Substitutions in a minibinder against Escherichia coli PriB

The target is the replication restart protein PriB from Escherichia coli.

Target sequence: TNRLVLSGTVCRAPLRKVSPSGIPHCQFVLEHRSVQEEAGFHRQAWCQMPVIVSGHENQAITHSITVGSRITVQGFISCHKAKNGLSKMVLHAEQIELIDSGD

Starting binder sequence: SVEIIFEVFEKNPEDESLRRFLRGMGLSEDDAEIIINTANMGYDENFAAEVLVFLAKRLGNPSIEEVIRRLRRGLQ

All structures and binding outcomes here are computed, not measured.

With the starting binder as parent, the first variant changes phenylalanine 9 and glutamate 10 to glutamine, isoleucine 34 to leucine and glutamate 50 to asparagine. Phe9 grazes PriB's Lys83, Glu10 forms a salt bridge with its Lys81, Ile34 rests on its Pro20, and Glu50 hydrogen-bonds to its Ser19 and Ser21. Predicted affinity is lower. No reliable pose emerges, but losing the carboxylates may weaken both polar attachments.

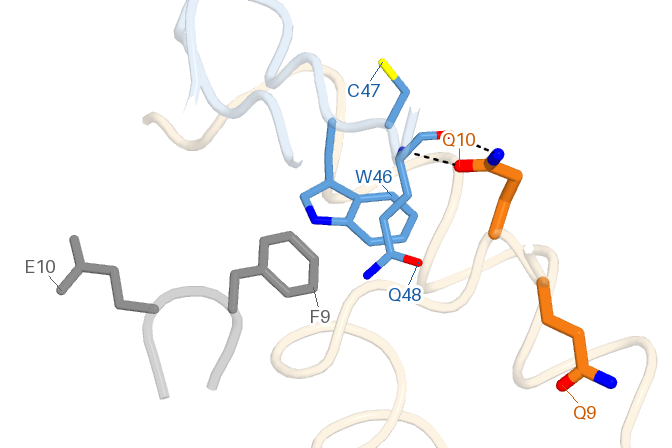
Glutamate 10 and phenylalanine 9 to glutamine, with the parent overlaid on the new pose: old side chains gray, new ones orange, and PriB's Trp46, Cys47 and Gln48 blue. Throughout, dashed lines are the polar contacts of just the one model drawn; the text follows the consensus of the predictions, so the two can differ.

The next variant changes phenylalanines 6 and 9 to leucine, threonine 38 to serine and tyrosine 43 to phenylalanine. Phe6 has no stable contact, Phe9 grazes PriB's Lys83, Thr38 meets its Pro20, and Tyr43 shares a backbone hydrogen bond with its Lys81. Predicted binding is about the same. The pose is uncertain, though Tyr43's hydroxyl appears dispensable here.

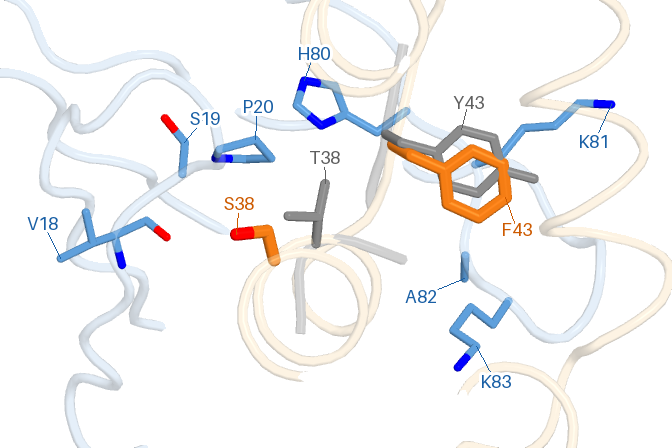
Tyrosine 43 to phenylalanine and threonine 38 to serine, with PriB's Pro20 and Lys81.

Alanine 39 to serine comes with lysine 57 to arginine and glycine 74 to alanine. Only Ala39 touches PriB steadily, at Lys83. The variant matches the parent in silico. Ser39 hydrogen-bonds to that lysine and Thr38 to the backbone of PriB's Val18, but Phe47 loses contact with PriB's His25. Gains and losses may cancel.

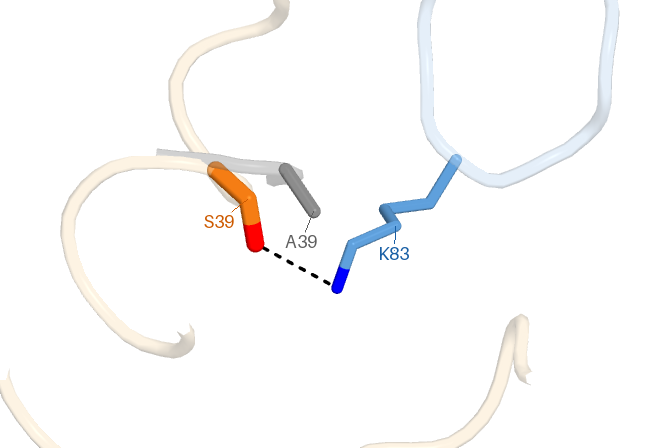
Alanine 39 to serine, with PriB's Lys83.

Another variant changes methionine 41 and tyrosine 43 to phenylalanine, and valine 51 to leucine. Met41 lies against PriB's Lys17 and His25, Tyr43 against its Lys81 and Ala82, and Val51 brushes its Pro20. This is expected to be a weaker binder. Its placement is unresolved; a rigid ring may fit poorly where flexible methionine sits.

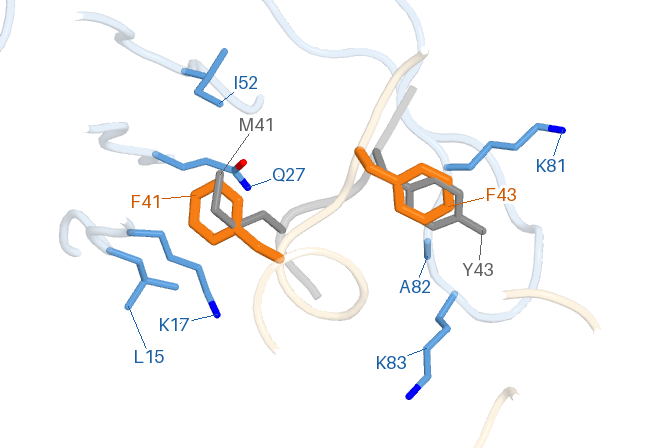
Methionine 41 and tyrosine 43 to phenylalanine, with PriB's Lys17, Gln27 and Lys81.

Next come asparagine 12 to tyrosine, proline 13 to alanine, threonine 38 to serine and asparagine 40 to aspartate. Asn12 skims PriB's Lys83, to which Asn40 and the Pro13 backbone hydrogen-bond, while Thr38 touches PriB's Pro20. Predicted affinity hardly moves. The new contacts are uncertain, but none of the old side chains seems essential.

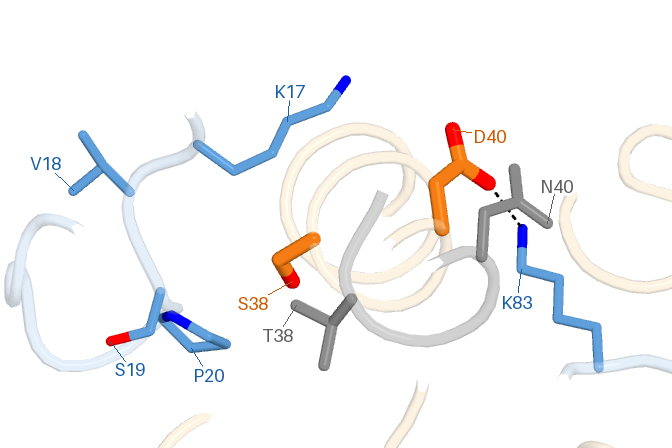
Asparagine 40 to aspartate and threonine 38 to serine, with PriB's Pro20 and Lys83.

Glutamate 14 to aspartate joins tyrosine 43 to phenylalanine and phenylalanine 47 to valine. Glu14 grazes PriB's Lys83, Tyr43 lies along its Lys81, and Phe47 nestles against its His25, Ile52 and His80. The variant underperforms in silico. It has no dependable pose, but valine plausibly falls short of the surface that Phe47 covers.

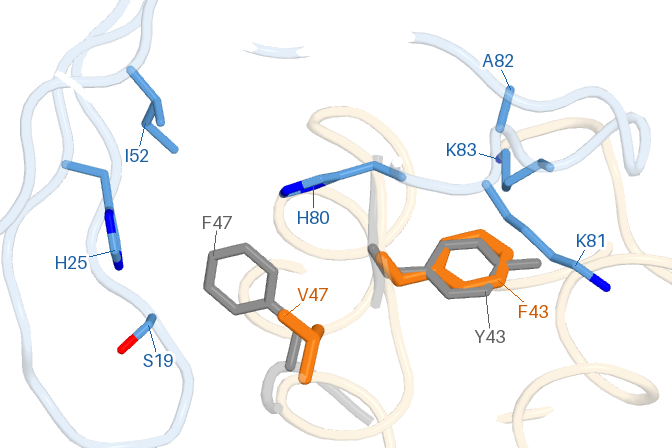
Tyrosine 43 to phenylalanine and phenylalanine 47 to valine, with PriB's His25, Ile52 and Lys81.

Glutamate 10 to tryptophan and glutamate 50 to leucine replace, respectively, the partners of PriB's Lys81 and of its Ser19 and Ser21. The pair is expected to reduce affinity. Although the pose is unclear, these hydrophobic side chains cannot reproduce the carboxylates' polar bonds, a likely cost.

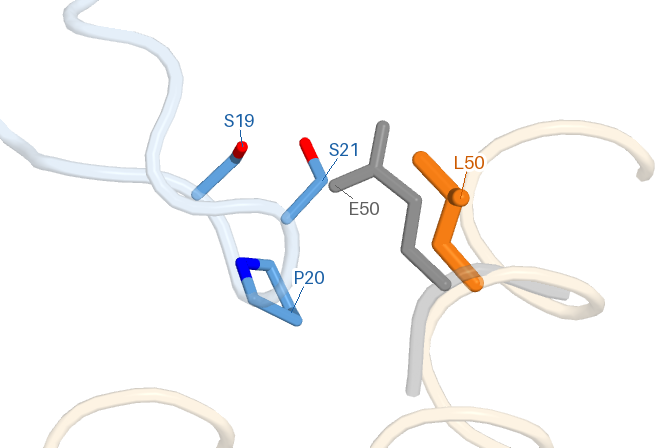
Glutamate 50 to leucine, with PriB's Ser19, Pro20 and Ser21.

Proline 13 to aspartate and alanine 39 to aspartate both alter residues touching PriB's Lys83. Predicted binding stays level with the parent's. No trustworthy pose results, and extra negative charge here seems to offer little.

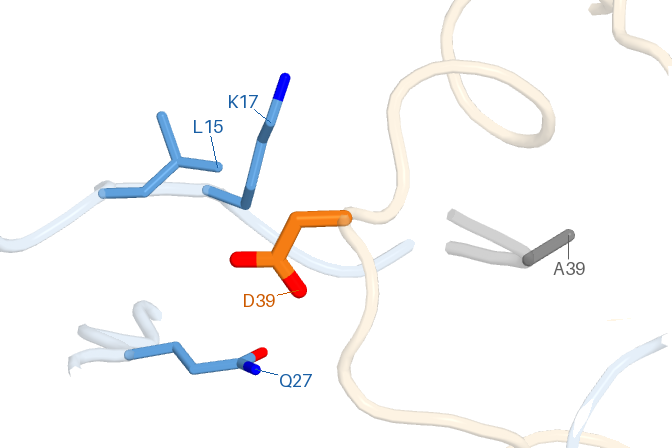
Alanine 39 to aspartate, with the parent overlaid on the new pose beside PriB's Leu15, Lys17 and Gln27.

A further variant changes asparagine 40 to tyrosine, methionine 41 to glutamate, glycine 42 to tyrosine and aspartate 44 to isoleucine. Asn40 hydrogen-bonds to PriB's Lys83, Met41 rests on its Lys17 and His25, and Gly42 and Asp44 skim its His80. The variant is predicted to bind worse. Its contacts are unresolved; lost methionine packing or a crowded loop could be responsible.

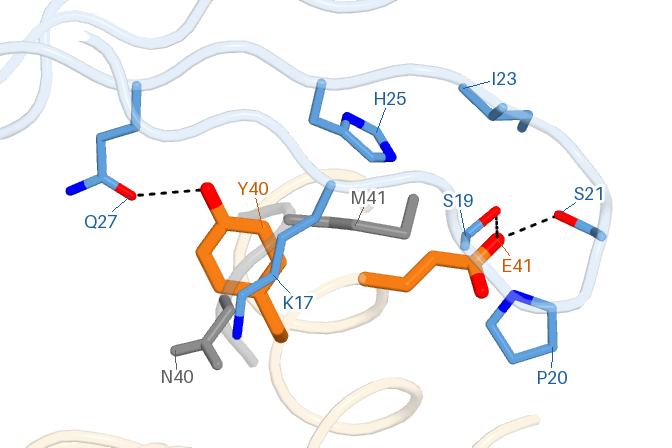
Methionine 41 to glutamate and asparagine 40 to tyrosine, with the parent overlaid on the new pose beside PriB's Lys17, Pro20 and His25.

Glutamate 29 and asparagine 37 to aspartate accompany threonine 38 to serine and glycine 74 to alanine. Asn37 touches PriB's Lys17 and Thr38 its Pro20; the others lack stable contacts. Expected affinity is essentially unchanged. Without a reliable pose, there is no evidence that Asp37 pairs with the lysine.

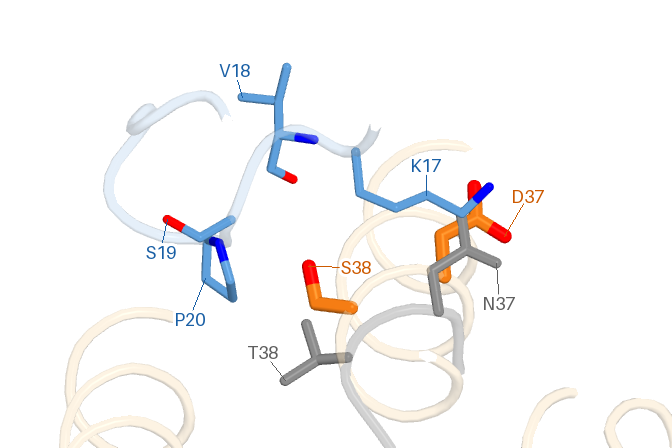
Threonine 38 to serine and asparagine 37 to aspartate, with PriB's Lys17 and Pro20.

Alanine 39 to valine is paired with tyrosine 43 to phenylalanine. Ala39 sits against PriB's Lys83, and Tyr43 against its Lys81 and Ala82. Predicted affinity is lower, and the pose is uncertain. Since Phe43 is tolerated in an earlier combination, suspicion falls on valine, whose branched side chain suits helices poorly.

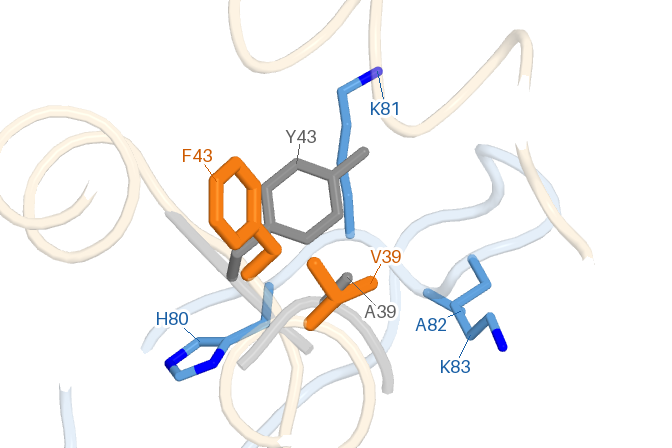
Tyrosine 43 to phenylalanine and alanine 39 to valine, with PriB's Lys81, Ala82 and Lys83.

Asparagine 40 to aspartate and glutamate 50 to tyrosine alter the hydrogen-bond partners of PriB's Lys83 and of its Ser19 and Ser21. A weaker binder is expected. Its placement is doubtful, but Asp40 appears earlier without evident cost, making the change at Glu50 the likelier cause.

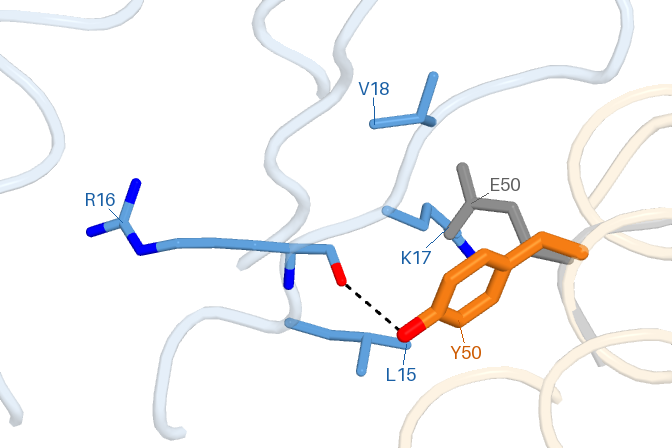
Glutamate 50 to tyrosine, with the parent overlaid on the new pose beside PriB's Leu15 through Val18.

Leucine 18 to tryptophan comes with alanine 39 to glutamine, glycine 42 to asparagine and glutamate 50 to threonine. Ala39 and, faintly, Leu18 touch PriB's Lys83, Gly42 brushes its Lys81, and Glu50 bonds to its Ser19 and Ser21. The combination underperforms in silico. No clear pose emerges; threonine may be too short to reach the serines, though the bulkier replacements could also matter.

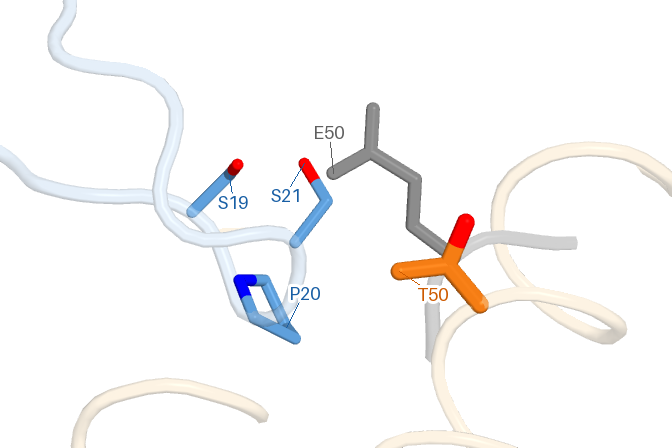
Glutamate 50 to threonine, with PriB's Ser19, Pro20 and Ser21.

Another variant combines methionine 25 to leucine, asparagine 37 to glycine, alanine 39 to serine and lysine 57 to arginine. Asn37 meets PriB's Lys17 and Ala39 its Lys83; the others lack stable contacts. It is predicted to bind better and becomes the parent. Gly37 only grazes that Lys17, Ser39 hydrogen-bonds to Lys83, and the binder's Phe9 settles against Lys83 as Asp15 loses its salt bridge there. Thr38 also bonds to the backbone of PriB's Val18. The Ser39 and Thr38 bonds appear earlier, alongside Arg57, without a predicted gain, so Gly37 or Leu25 may make the difference, though neither is tested alone.

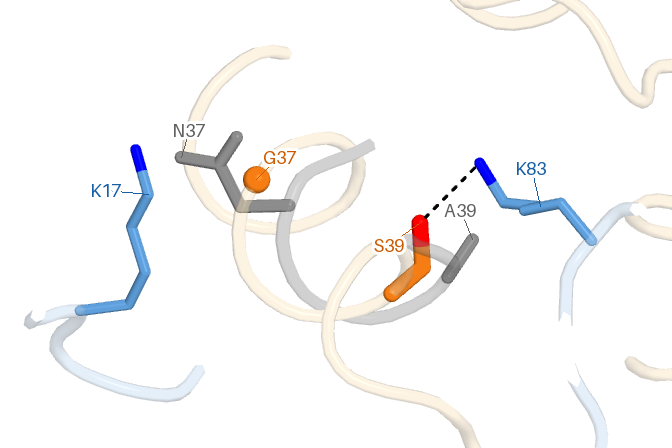
Alanine 39 to serine and asparagine 37 to glycine, with PriB's Lys17 and Lys83.

On this parent come phenylalanine 9 to leucine and asparagine 12 to tyrosine. Phe9 rests on PriB's Lys83, while Asn12 now has no stable contact. Predicted affinity is slightly higher, and both substitutions are kept. Leu9 merely brushes the lysine and Tyr12 has no lasting partner on PriB, so the contacts do not explain the gain.

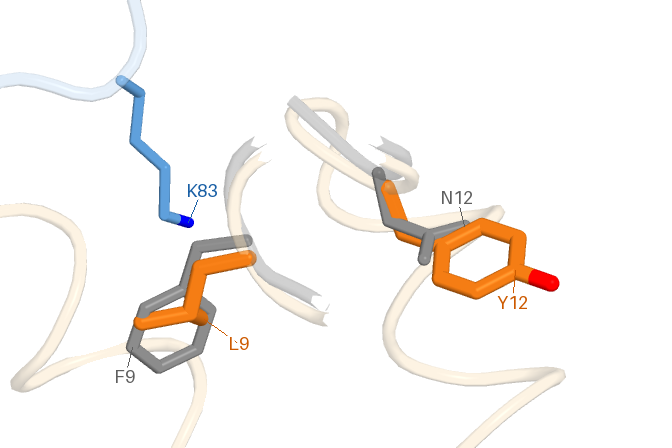
Phenylalanine 9 to leucine and asparagine 12 to tyrosine, with PriB's Lys83.

Glutamate 3 to arginine, alanine 56 to serine and asparagine 61 to glycine all affect residues without steady target contacts. The variant slightly outperforms its parent in silico and is kept. The new residues also lack such contacts, but Phe6 now leans on PriB's Lys81, suggesting an indirect effect.

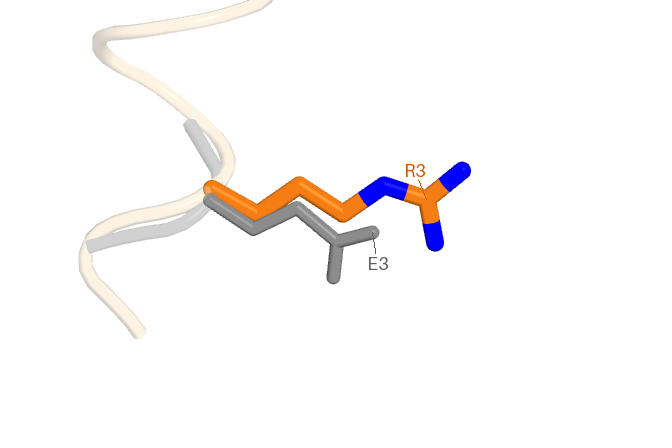
Glutamate 3 to arginine, with no PriB residue near enough to draw.

This variant is the best overall, predicted to bind far better than the starting design, with moderate confidence in its modelled interface.

Final binder sequence: SVRIIFEVLEKYPEDESLRRFLRGLGLSEDDAEIIIGTSNMGYDENFAAEVLVFLSRRLGGPSIEEVIRRLRRGLQ

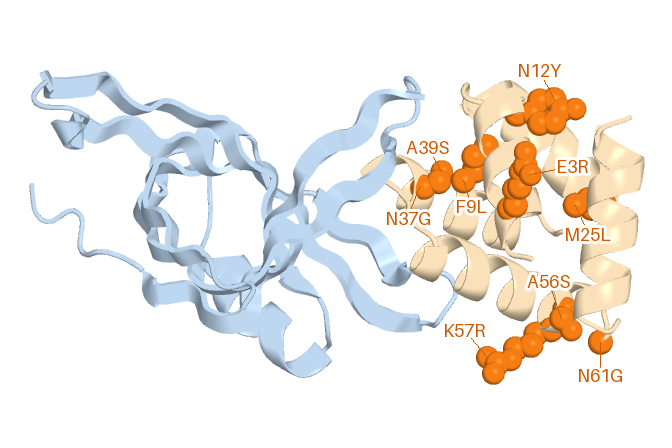
The final complex, with PriB pale blue, the binder pale orange and side chains that differ from the start as orange spheres.

The predictions favor a binder that holds both PriB's Ser19 to Ser21 stretch and its Lys81 to Lys83 stretch. At the former, the binder's Glu50 hydrogen-bonds to the serines, while Ile34, Thr38, Phe47 and Phe54 present nonpolar surface to the proline between them. At the latter, acidic Glu10, aromatic Phe6 and the Tyr43 backbone engage PriB's Lys81, and small, polar Ser39 and Asn40 bond to its Lys83. Flexible Met41 lies across PriB's Lys17, His25 and Gln27.

The predictions argue most consistently against replacing the binder's Glu50. They also disfavor variants that replace Glu10, Met41 or Gly42, shrink Phe47, or put valine or glutamine at position 39, although each of these is tested only alongside other substitutions. Added aspartates near PriB's lysines bring no evident benefit. The computed gains come from keeping the main contacts and adjusting the residues around them.